# Antibody Fv designs against sulfur reduction protein DsrE

Target, DsrE from Gammaproteobacteria: MTISNTKKDILVFAISDHAEAMRVAAGLTIFGHRVSCIFVDRHIEENAETIENAELLELCEIEPLSILDDANMQQIDQVQFRAELDKSNHILTI

Starting Fv, numbered sequentially along each chain: VH: QVQLQQWGAGLLKPSETLSLTCAVYGGSSNSPSPSWIRQPPGKGLEWIGEIQNSGKTYYNPSLKSRVTISVDTSKNQFSLKLSSVTAADTAVYYCARDLRGVFRKTLVNWGQGTLVTVSS VL: DVVMTQSPLSLPVTPGEPASISCRSSQSLVGGSRRNYLDWYLQKPGQSPQLLIYLASNRASGVPDRFSGSGSGTDFTLKISRVEAEDVGVYYCMQTKNKLLTFGQGTKVEIK

The two are predicted to dock like this:
Amino acid sequence: MTISNTKKDILVFAISDHAEAMRVAAGLTIFGHRVSCIFVDRHIEENAETIENAELLELCEIEPLSILDDANMQQIDQVQFRAELDKSNHILTI
Amino acid sequence: QVQLQQWGAGLLKPSETLSLTCAVYGGSSNSPSPSWIRQPPGKGLEWIGEIQNSGKTYYNPSLKSRVTISVDTSKNQFSLKLSSVTAADTAVYYCARDLRGVFRKTLVNWGQGTLVTVSS
Amino acid sequence: DVVMTQSPLSLPVTPGEPASISCRSSQSLVGGSRRNYLDWYLQKPGQSPQLLIYLASNRASGVPDRFSGSGSGTDFTLKISRVEAEDVGVYYCMQTKNKLLTFGQGTKVEIK
């Protein structure tokens, strides 16, 4: 895998493994990319791993987004979802 | 380190429009949008509202008809406007970083405050 | 609206002694995952508020361990195990469960 020296706009869809999706999103931000993280399928299970990785998102200043109505995260509608897709160079599904 | 700086006119007459600006410095490419809070002299804190990254706004119902919060994304600057001010709007106005994490929501970093006095 | 009520409103303290501040909400602050959406702030004289405690019991970065938060549902407590001179100021609780953020009236802690 060749590491790009060009900043990318990357969208991470958190579907099946929320903790891993968060860790990857934080890691891509550390490598210099602009990263969005959208949770799409269910509410996030609270455990030691998801708590730790949620803290990584906060340190990277990634505001988490959700399709679902969640008390903490910004819920996005179809228009906003389309806008996130349109500005992204790459999409990762995790 | 994220820092918030705020500025705007501190003395208004009744019926004028309050206008304050907050700039967010430092942080990553995803720096959170601020909330606005005010504190009348010698009194407690009152949340005014916020603007989310989507552009959607949420306002305190007691102020909703007079409040506009907006963003200039090219400058990373956030504005508060409060129309038709009266003496009751005299307060120190703060912007504060509204951390929206997966498992928490809190006001983590506050600007230095701007005293706005509405003369009678 | 969620009404937040603090007591006492004025708390004179002697340095080295413990202090305790109560915060009560008109509605339960327990959200999903049984989290209590209650924060504590200190506003030192002439300064902006600063975060002390989030989610009822977690200390913010850099906050000394003499500060602790507890409580659940509608009743919450901030404790200072040994008050120091630098702890003077006004303490506020704030609920974050509802989008309309609301604060308690404040508790003024001062050296007697």

All structures and changes in binding described here were predicted, not measured.

## Round 1

Binding by the VH R100->K/G101->L variant was predicted to trail that of the starting design by far. In CDR-H3, VH R100 had rested against target E63, while VH G101 grazed target E58, P64, N72 and M73. The variant could not be placed reliably, perhaps because leucine crowded the glycine site.

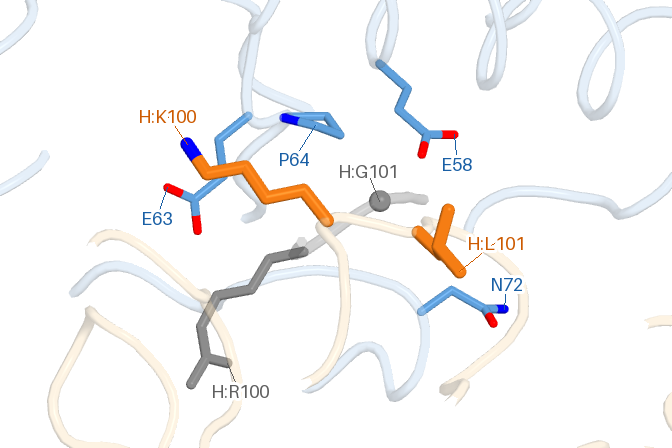
VH R100->K/G101->L near target E58, E63, P64 and N72, with old side chains gray, new ones orange and target residues blue. In every panel, a dashed line is a polar contact in that particular model; the text follows the consensus of the predictions, so the two can differ.

## Round 2

VH N30->K/R104->S was a large predicted loss for binding. VH N30 (CDR-H1) had only brushed the target, but VH R104 (CDR-H3) had formed a salt bridge with target E58 that serine could not replace. No dependable complex emerged.

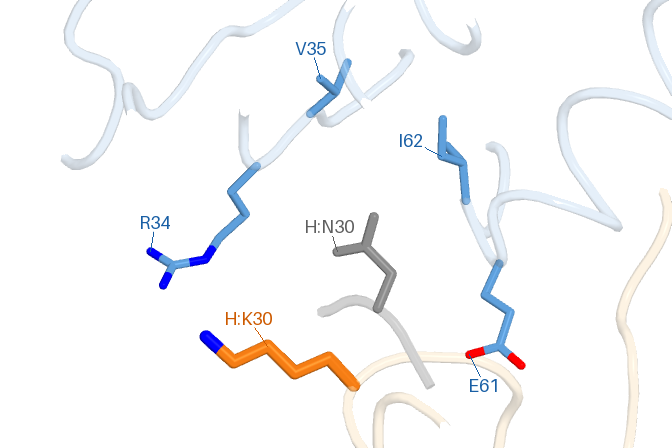
VH N30->K, overlaid on the earlier pose, near target R34, V35, E61 and I62.

## Round 3

With VH Q52->H/L99->N/V102->S/F103->L, predicted binding worsened sharply. VH Q52 had contacted target Q74, and VH L99 target E58. VH V102 and F103 had together covered a largely nonpolar patch including target F39, I44, I51 and A54. The variant's pose was uncertain, plausibly because polar serine and smaller leucine suited that patch poorly.

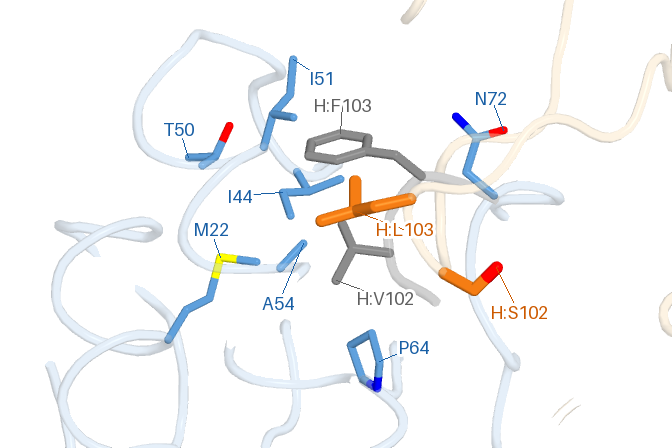
VH V102->S/F103->L near target I44, T50, I51, A54 and P64.

## Round 4

With VH S31->G/V102->P, the target was expected to be held far more weakly. Glycine removed the hydroxyl with which VH S31 had bonded to target E61. Proline lacks an amide hydrogen, which may have disrupted the backbone bond from VH V102 to target N72. No reliable pose was found.

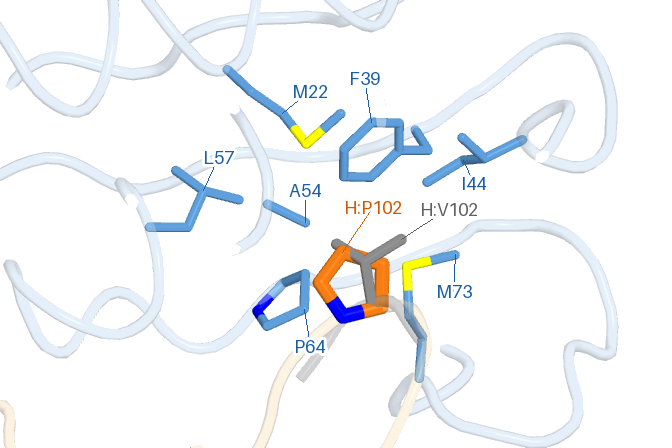
VH V102->P near target M22, F39, I44 and A54.

## Round 5

Binding by the VH Q52->E/S54->N variant was predicted to surpass that of the starting design, making it the running best. In CDR-H2, VH E52 still lay against target Q74. VH N54 stayed against target Q80 but lost serine's hydrogen bonds to Q74 and Q80. Although VH S28 gained a bond to the target E61 backbone, the contacts did not clearly explain the improvement.

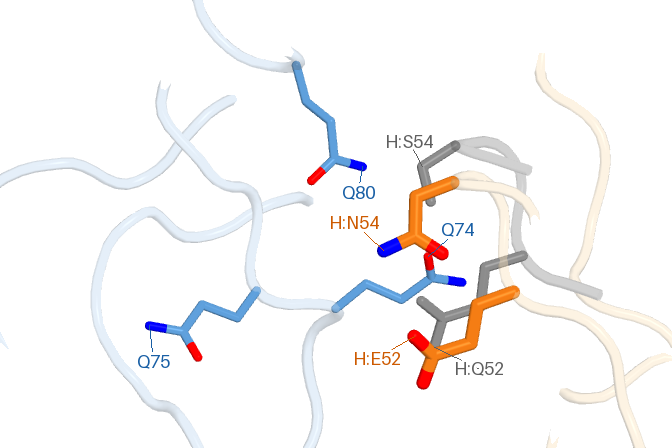
VH Q52->E/S54->N near target Q74, Q75 and Q80.

## Round 6

VH G27->K/VL G32->N was a predicted gain for binding and was carried forward. Like the glycines they replaced, VH K27 only skimmed target E61 and VL N32 (CDR-L1) made no lasting contact. The recently gained VH S28 bond disappeared, leaving the benefit unexplained.

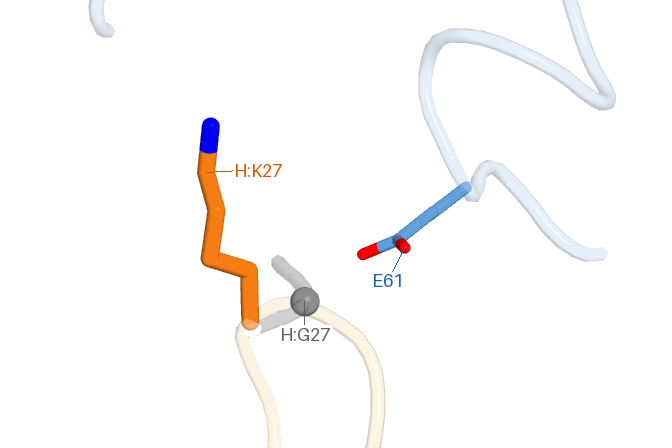
VH G27->K near target E61.

## Round 7

For VH S31->Y/R100->P/VL R35->Y/Y37->F, modelled binding worsened greatly. VH S31 and VL Y37 had by then been peripheral. VH R100, however, had bonded to the target N72 backbone and lain along N72 to Q74, and VL R35 had formed a salt bridge with target E46. Proline could supply no such hydrogen bond, nor tyrosine the charge, and the pose was unresolved.

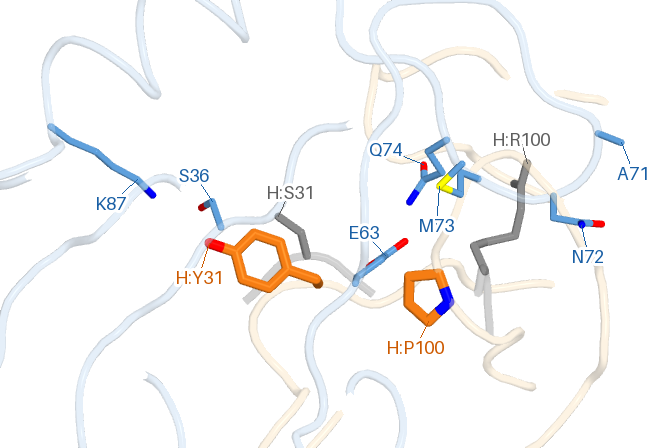
VH S31->Y/R100->P, overlaid on the earlier pose, near target E63, N72, M73 and Q74.

## Round 8

With VH L99->F/R100->H/VL S33->E/R35->L, the target was expected to be held more tightly, and this became the running best. VH F99 extended leucine's contact with target E58 to E63. VH H100 preserved arginine's contacts and added a backbone hydrogen bond to target E63.

In CDR-L1, VL L35 gave up the salt bridge to target E46 but reached nonpolar I51. Both VL E33 and L35 bonded to target E46 through their backbones, although VL E33 neared the like-charged target E45. Elsewhere, VH K56 paired with target D69 and VH V102 reached target M22. Broader packing and backbone bonding probably outweighed the lost charge pair, but no edit was isolated.

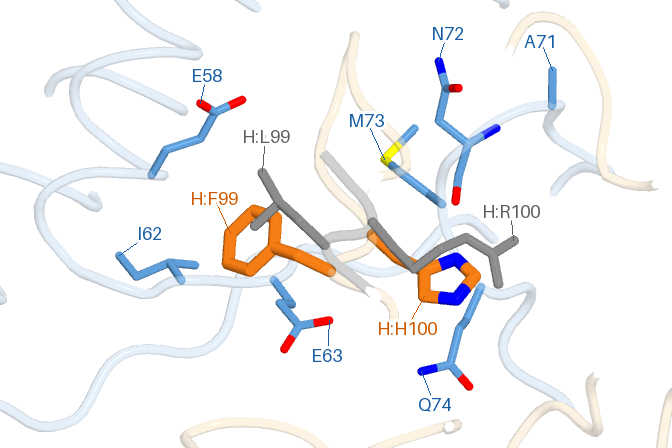
VH L99->F/R100->H near target E58, E63, N72, M73 and Q74.

## Round 9

Binding by the VH N54->S/K105->R variant was predicted to trail that of the running best. VH N54 had bonded to the target Q75 backbone, whereas the shorter serine merely grazed target D77 and Q80. VH R105 lost lysine's faint contacts, and VH K56 released target D69 and Q75, suggesting a looser CDR-H2.

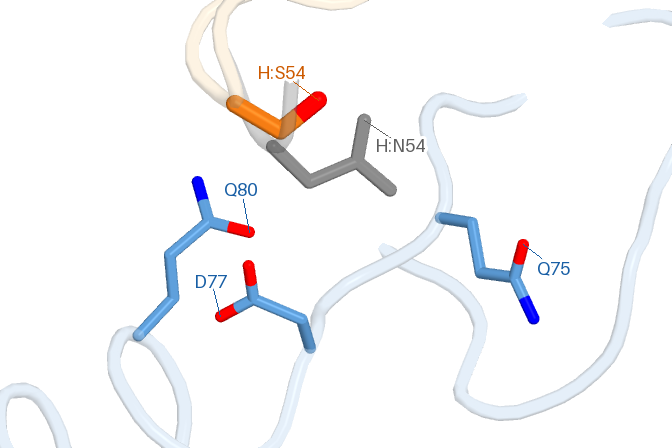
VH N54->S near target Q75, D77 and Q80.

## Round 10

VH K105->R/VL K99->R was binding-neutral in the prediction and was not retained. VH residue 105 remained marginal. VL K99 (CDR-L3) had bonded to the backbones of target D70 and M73, which arginine did not. New packing by VH V102 on target P64 and VL Y37 on target N72 may have compensated. This result pointed toward VH N54->S as the likelier liability in round 9.

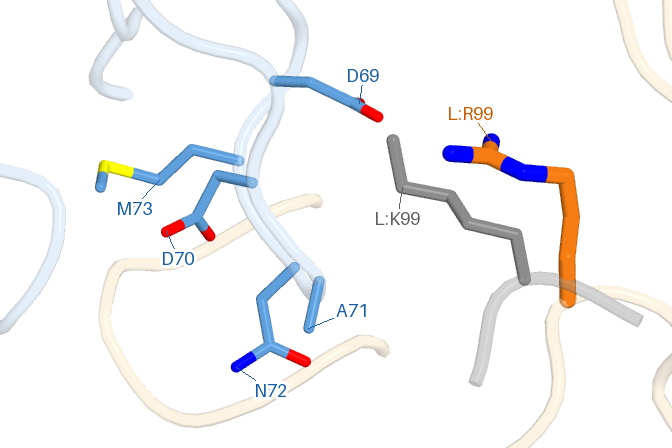
VL K99->R near target D69, D70, A71 and M73.

## Round 11

With VH V102->I/VL N32->H, predicted binding held, and the running best was unchanged. Isoleucine, also branched and nonpolar, kept valine's contacts and added target P64. VL H32 exchanged a backbone bond to target E46 for packing on target H43. Gains and losses apparently balanced.

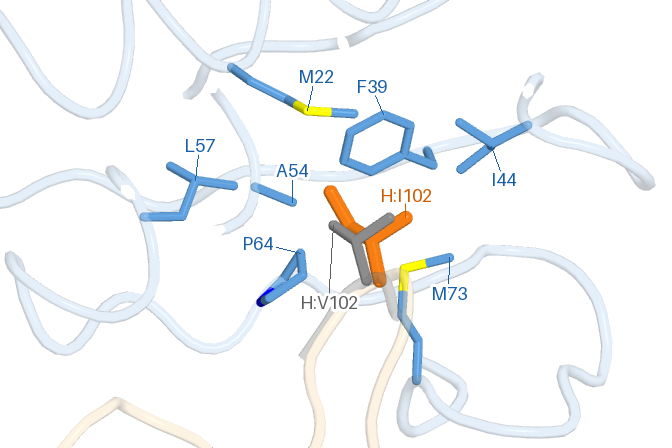
VH V102->I near target M22, F39, I44, A54 and P64.

## Round 12

With VH E52->D/VL E33->T, the target was expected to be held more weakly. VH D52 lost glutamate's bond to the target Q75 backbone and scarcely reached Q74. VL T33 likewise lost the backbone bond and packing at target E46. Both side chains were shorter, so reach may have mattered more than relieving charge repulsion.

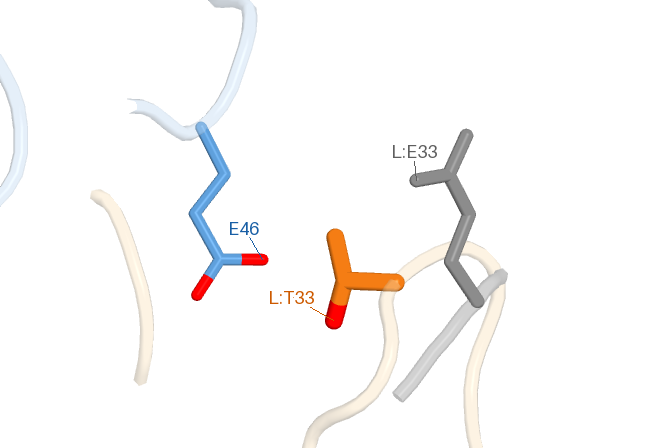
VL E33->T near target E46, with the old binder overlaid on the new pose.

## Round 13

Binding by the VH K56->R/Y58->R/G101->S/VL R34->K variant was predicted to fall far below that of the running best. VH R56 lost lysine's bonds to target D69 and Q75, and VH residue 58 stayed peripheral. VL K34 kept its backbone bond to target E46 but lost arginine's packing on N47 and I51. VH S101 gained a hydrogen bond to target E58, yet VH R97 lost its salt bridge to target E63. Conserving charge had not conserved contacts.

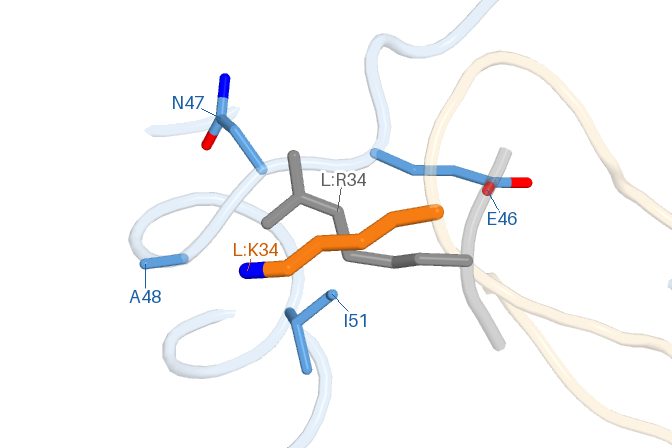
VL R34->K near target E46, N47 and I51.

## Round 14

VH G101->I/K105->R was a large predicted loss for binding. VH I101 gained contacts with target A54, E58 and the N72 backbone, but VH H100 lost its bond to N72, and VH S33 its bond to target Q74. VH R105 stayed marginal and had been tolerated in round 10, so isoleucine probably disturbed the loop's fit.

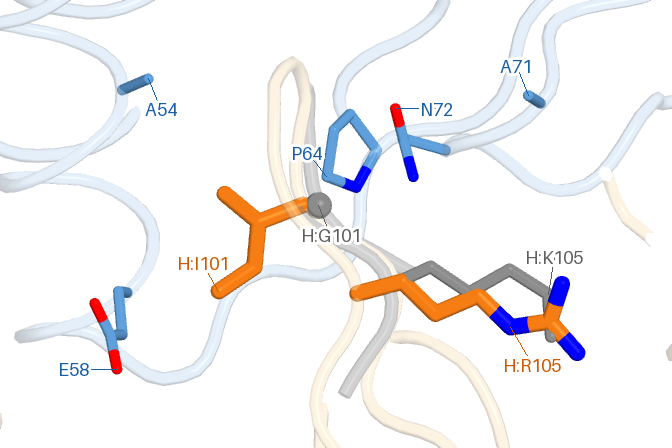
VH G101->I/K105->R near target A54, E58, A71 and N72.

## Round 15

For VH N53->L/VL E33->N, computed binding worsened markedly. VH L53 kept its backbone bond to target Q74, packed against it and added a bond to target Q80. VL N33, however, largely withdrew from target E46. Backbone bonds from VL R34 to target E46 and VH V102 to target N72 also vanished, perhaps outweighing the local gain.

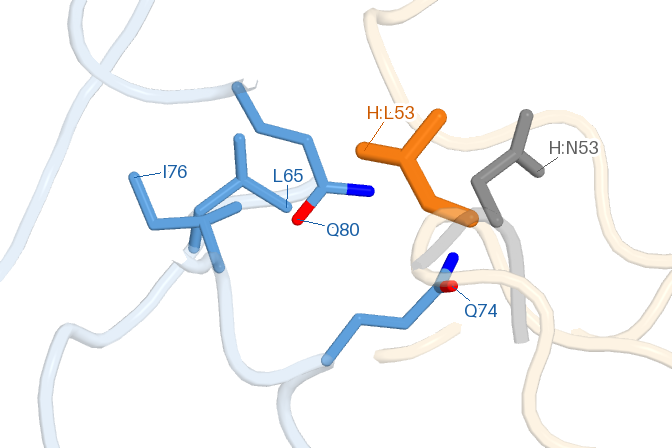
VH N53->L near target L65, Q74 and Q80.

## Round 16

With VH Y58->R/G101->Q, the target was expected to be held much more weakly. VH Y58 had only grazed target D69, and VH G101 target P64, N72 and M73. No credible pose resulted, again suggesting little tolerance for a side chain at VH position 101.

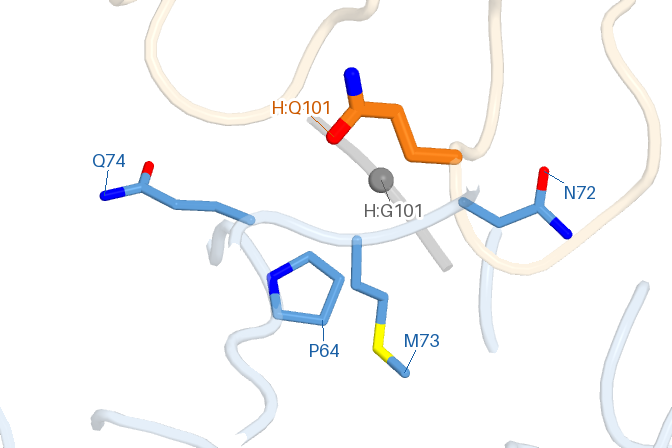
VH G101->Q near target P64, N72, M73 and Q74.

## Round 17

Binding by the VH G101->P/V102->K variant was predicted to lag far behind that of the running best. Proline would restrict the backbone where glycine had been flexible, and lysine would bring charge to the nonpolar target M22, F39, I44 and A54. Either might explain why the variant lacked a dependable pose.

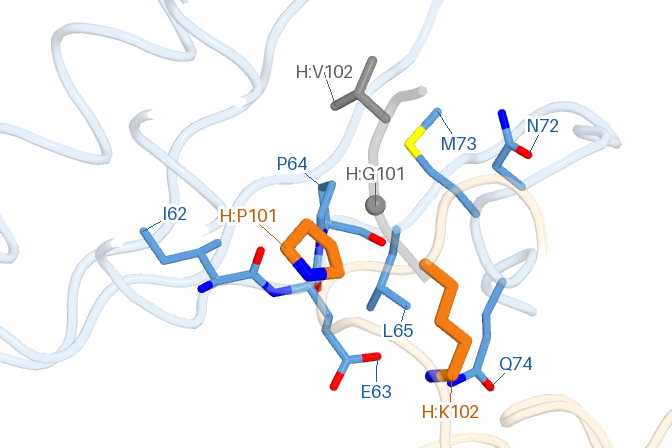
VH G101->P/V102->K, overlaid on the earlier pose, near target P64, N72, M73 and Q74.

## Round 18

VH N54->D/VL L35->R was a large predicted loss for binding. VH D54 lost the bond to the target Q75 backbone and approached the like-charged target D77. VL R35 restored the salt bridge to target E46 but gave up the backbone bond there and the packing on I51. Repulsion and lost packing may both have contributed.

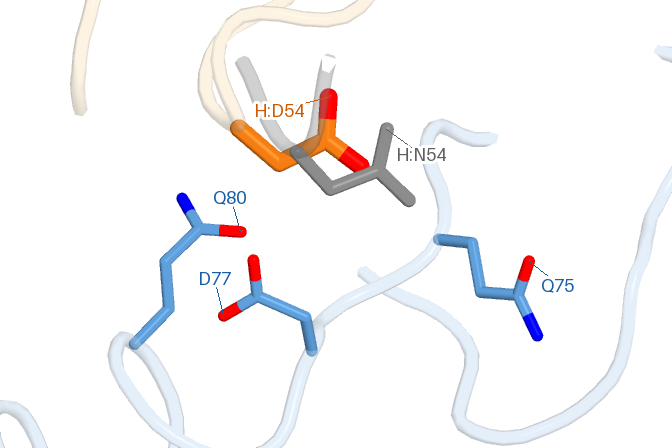
VH N54->D near target Q75, D77 and Q80.

## Final design

The round 8 design was the best overall, with a confidently modelled interface and far better predicted binding than the start. It carried VH G27->K/Q52->E/S54->N/L99->F/R100->H and VL G32->N/S33->E/R35->L.

Final sequences: VH: QVQLQQWGAGLLKPSETLSLTCAVYGKSSNSPSPSWIRQPPGKGLEWIGEIENNGKTYYNPSLKSRVTISVDTSKNQFSLKLSSVTAADTAVYYCARDFHGVFRKTLVNWGQGTLVTVSS VL: DVVMTQSPLSLPVTPGEPASISCRSSQSLVGNERLNYLDWYLQKPGQSPQLLIYLASNRASGVPDRFSGSGSGTDFTLKISRVEAEDVGVYYCMQTKNKLLTFGQGTKVEIK

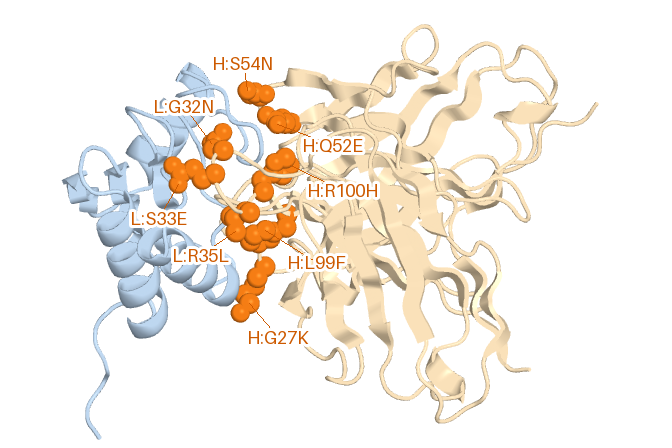
The final complex, with the target pale blue, the binder pale orange and side chains differing from the start as orange spheres.

## What the predictions favored

Because edits were always combined, preferences at single positions remained inferences. The predictions favored a nonpolar CDR-H3 tip, with valine or isoleucine at VH 102 and phenylalanine at VH 103, covering target M22, F39, I44, I51 and A54. They favored glycine at VH 101, beside VH F99 against target E58 and E63 and VH H100 along target N72 to Q74.

Around this core, basic VH R97, R104 and K56 paired with target E63, E58 and D69, respectively. VH E52 and N54 supplied polar side chains long enough to reach the target Q75 backbone. Target E46 appeared best served by backbone hydrogen bonds from VL residues 32 to 35, with VL E33 packing against it and VL R34 and L35 covering target I51.

The predictions disfavored replacing VH G101, putting polar residues or proline at VH 102, shortening VH E52 or VL E33, and placing an acid at VH 54 near target D77. A new salt bridge or hydrogen bond did not ensure better predicted binding when neighboring contacts were lost.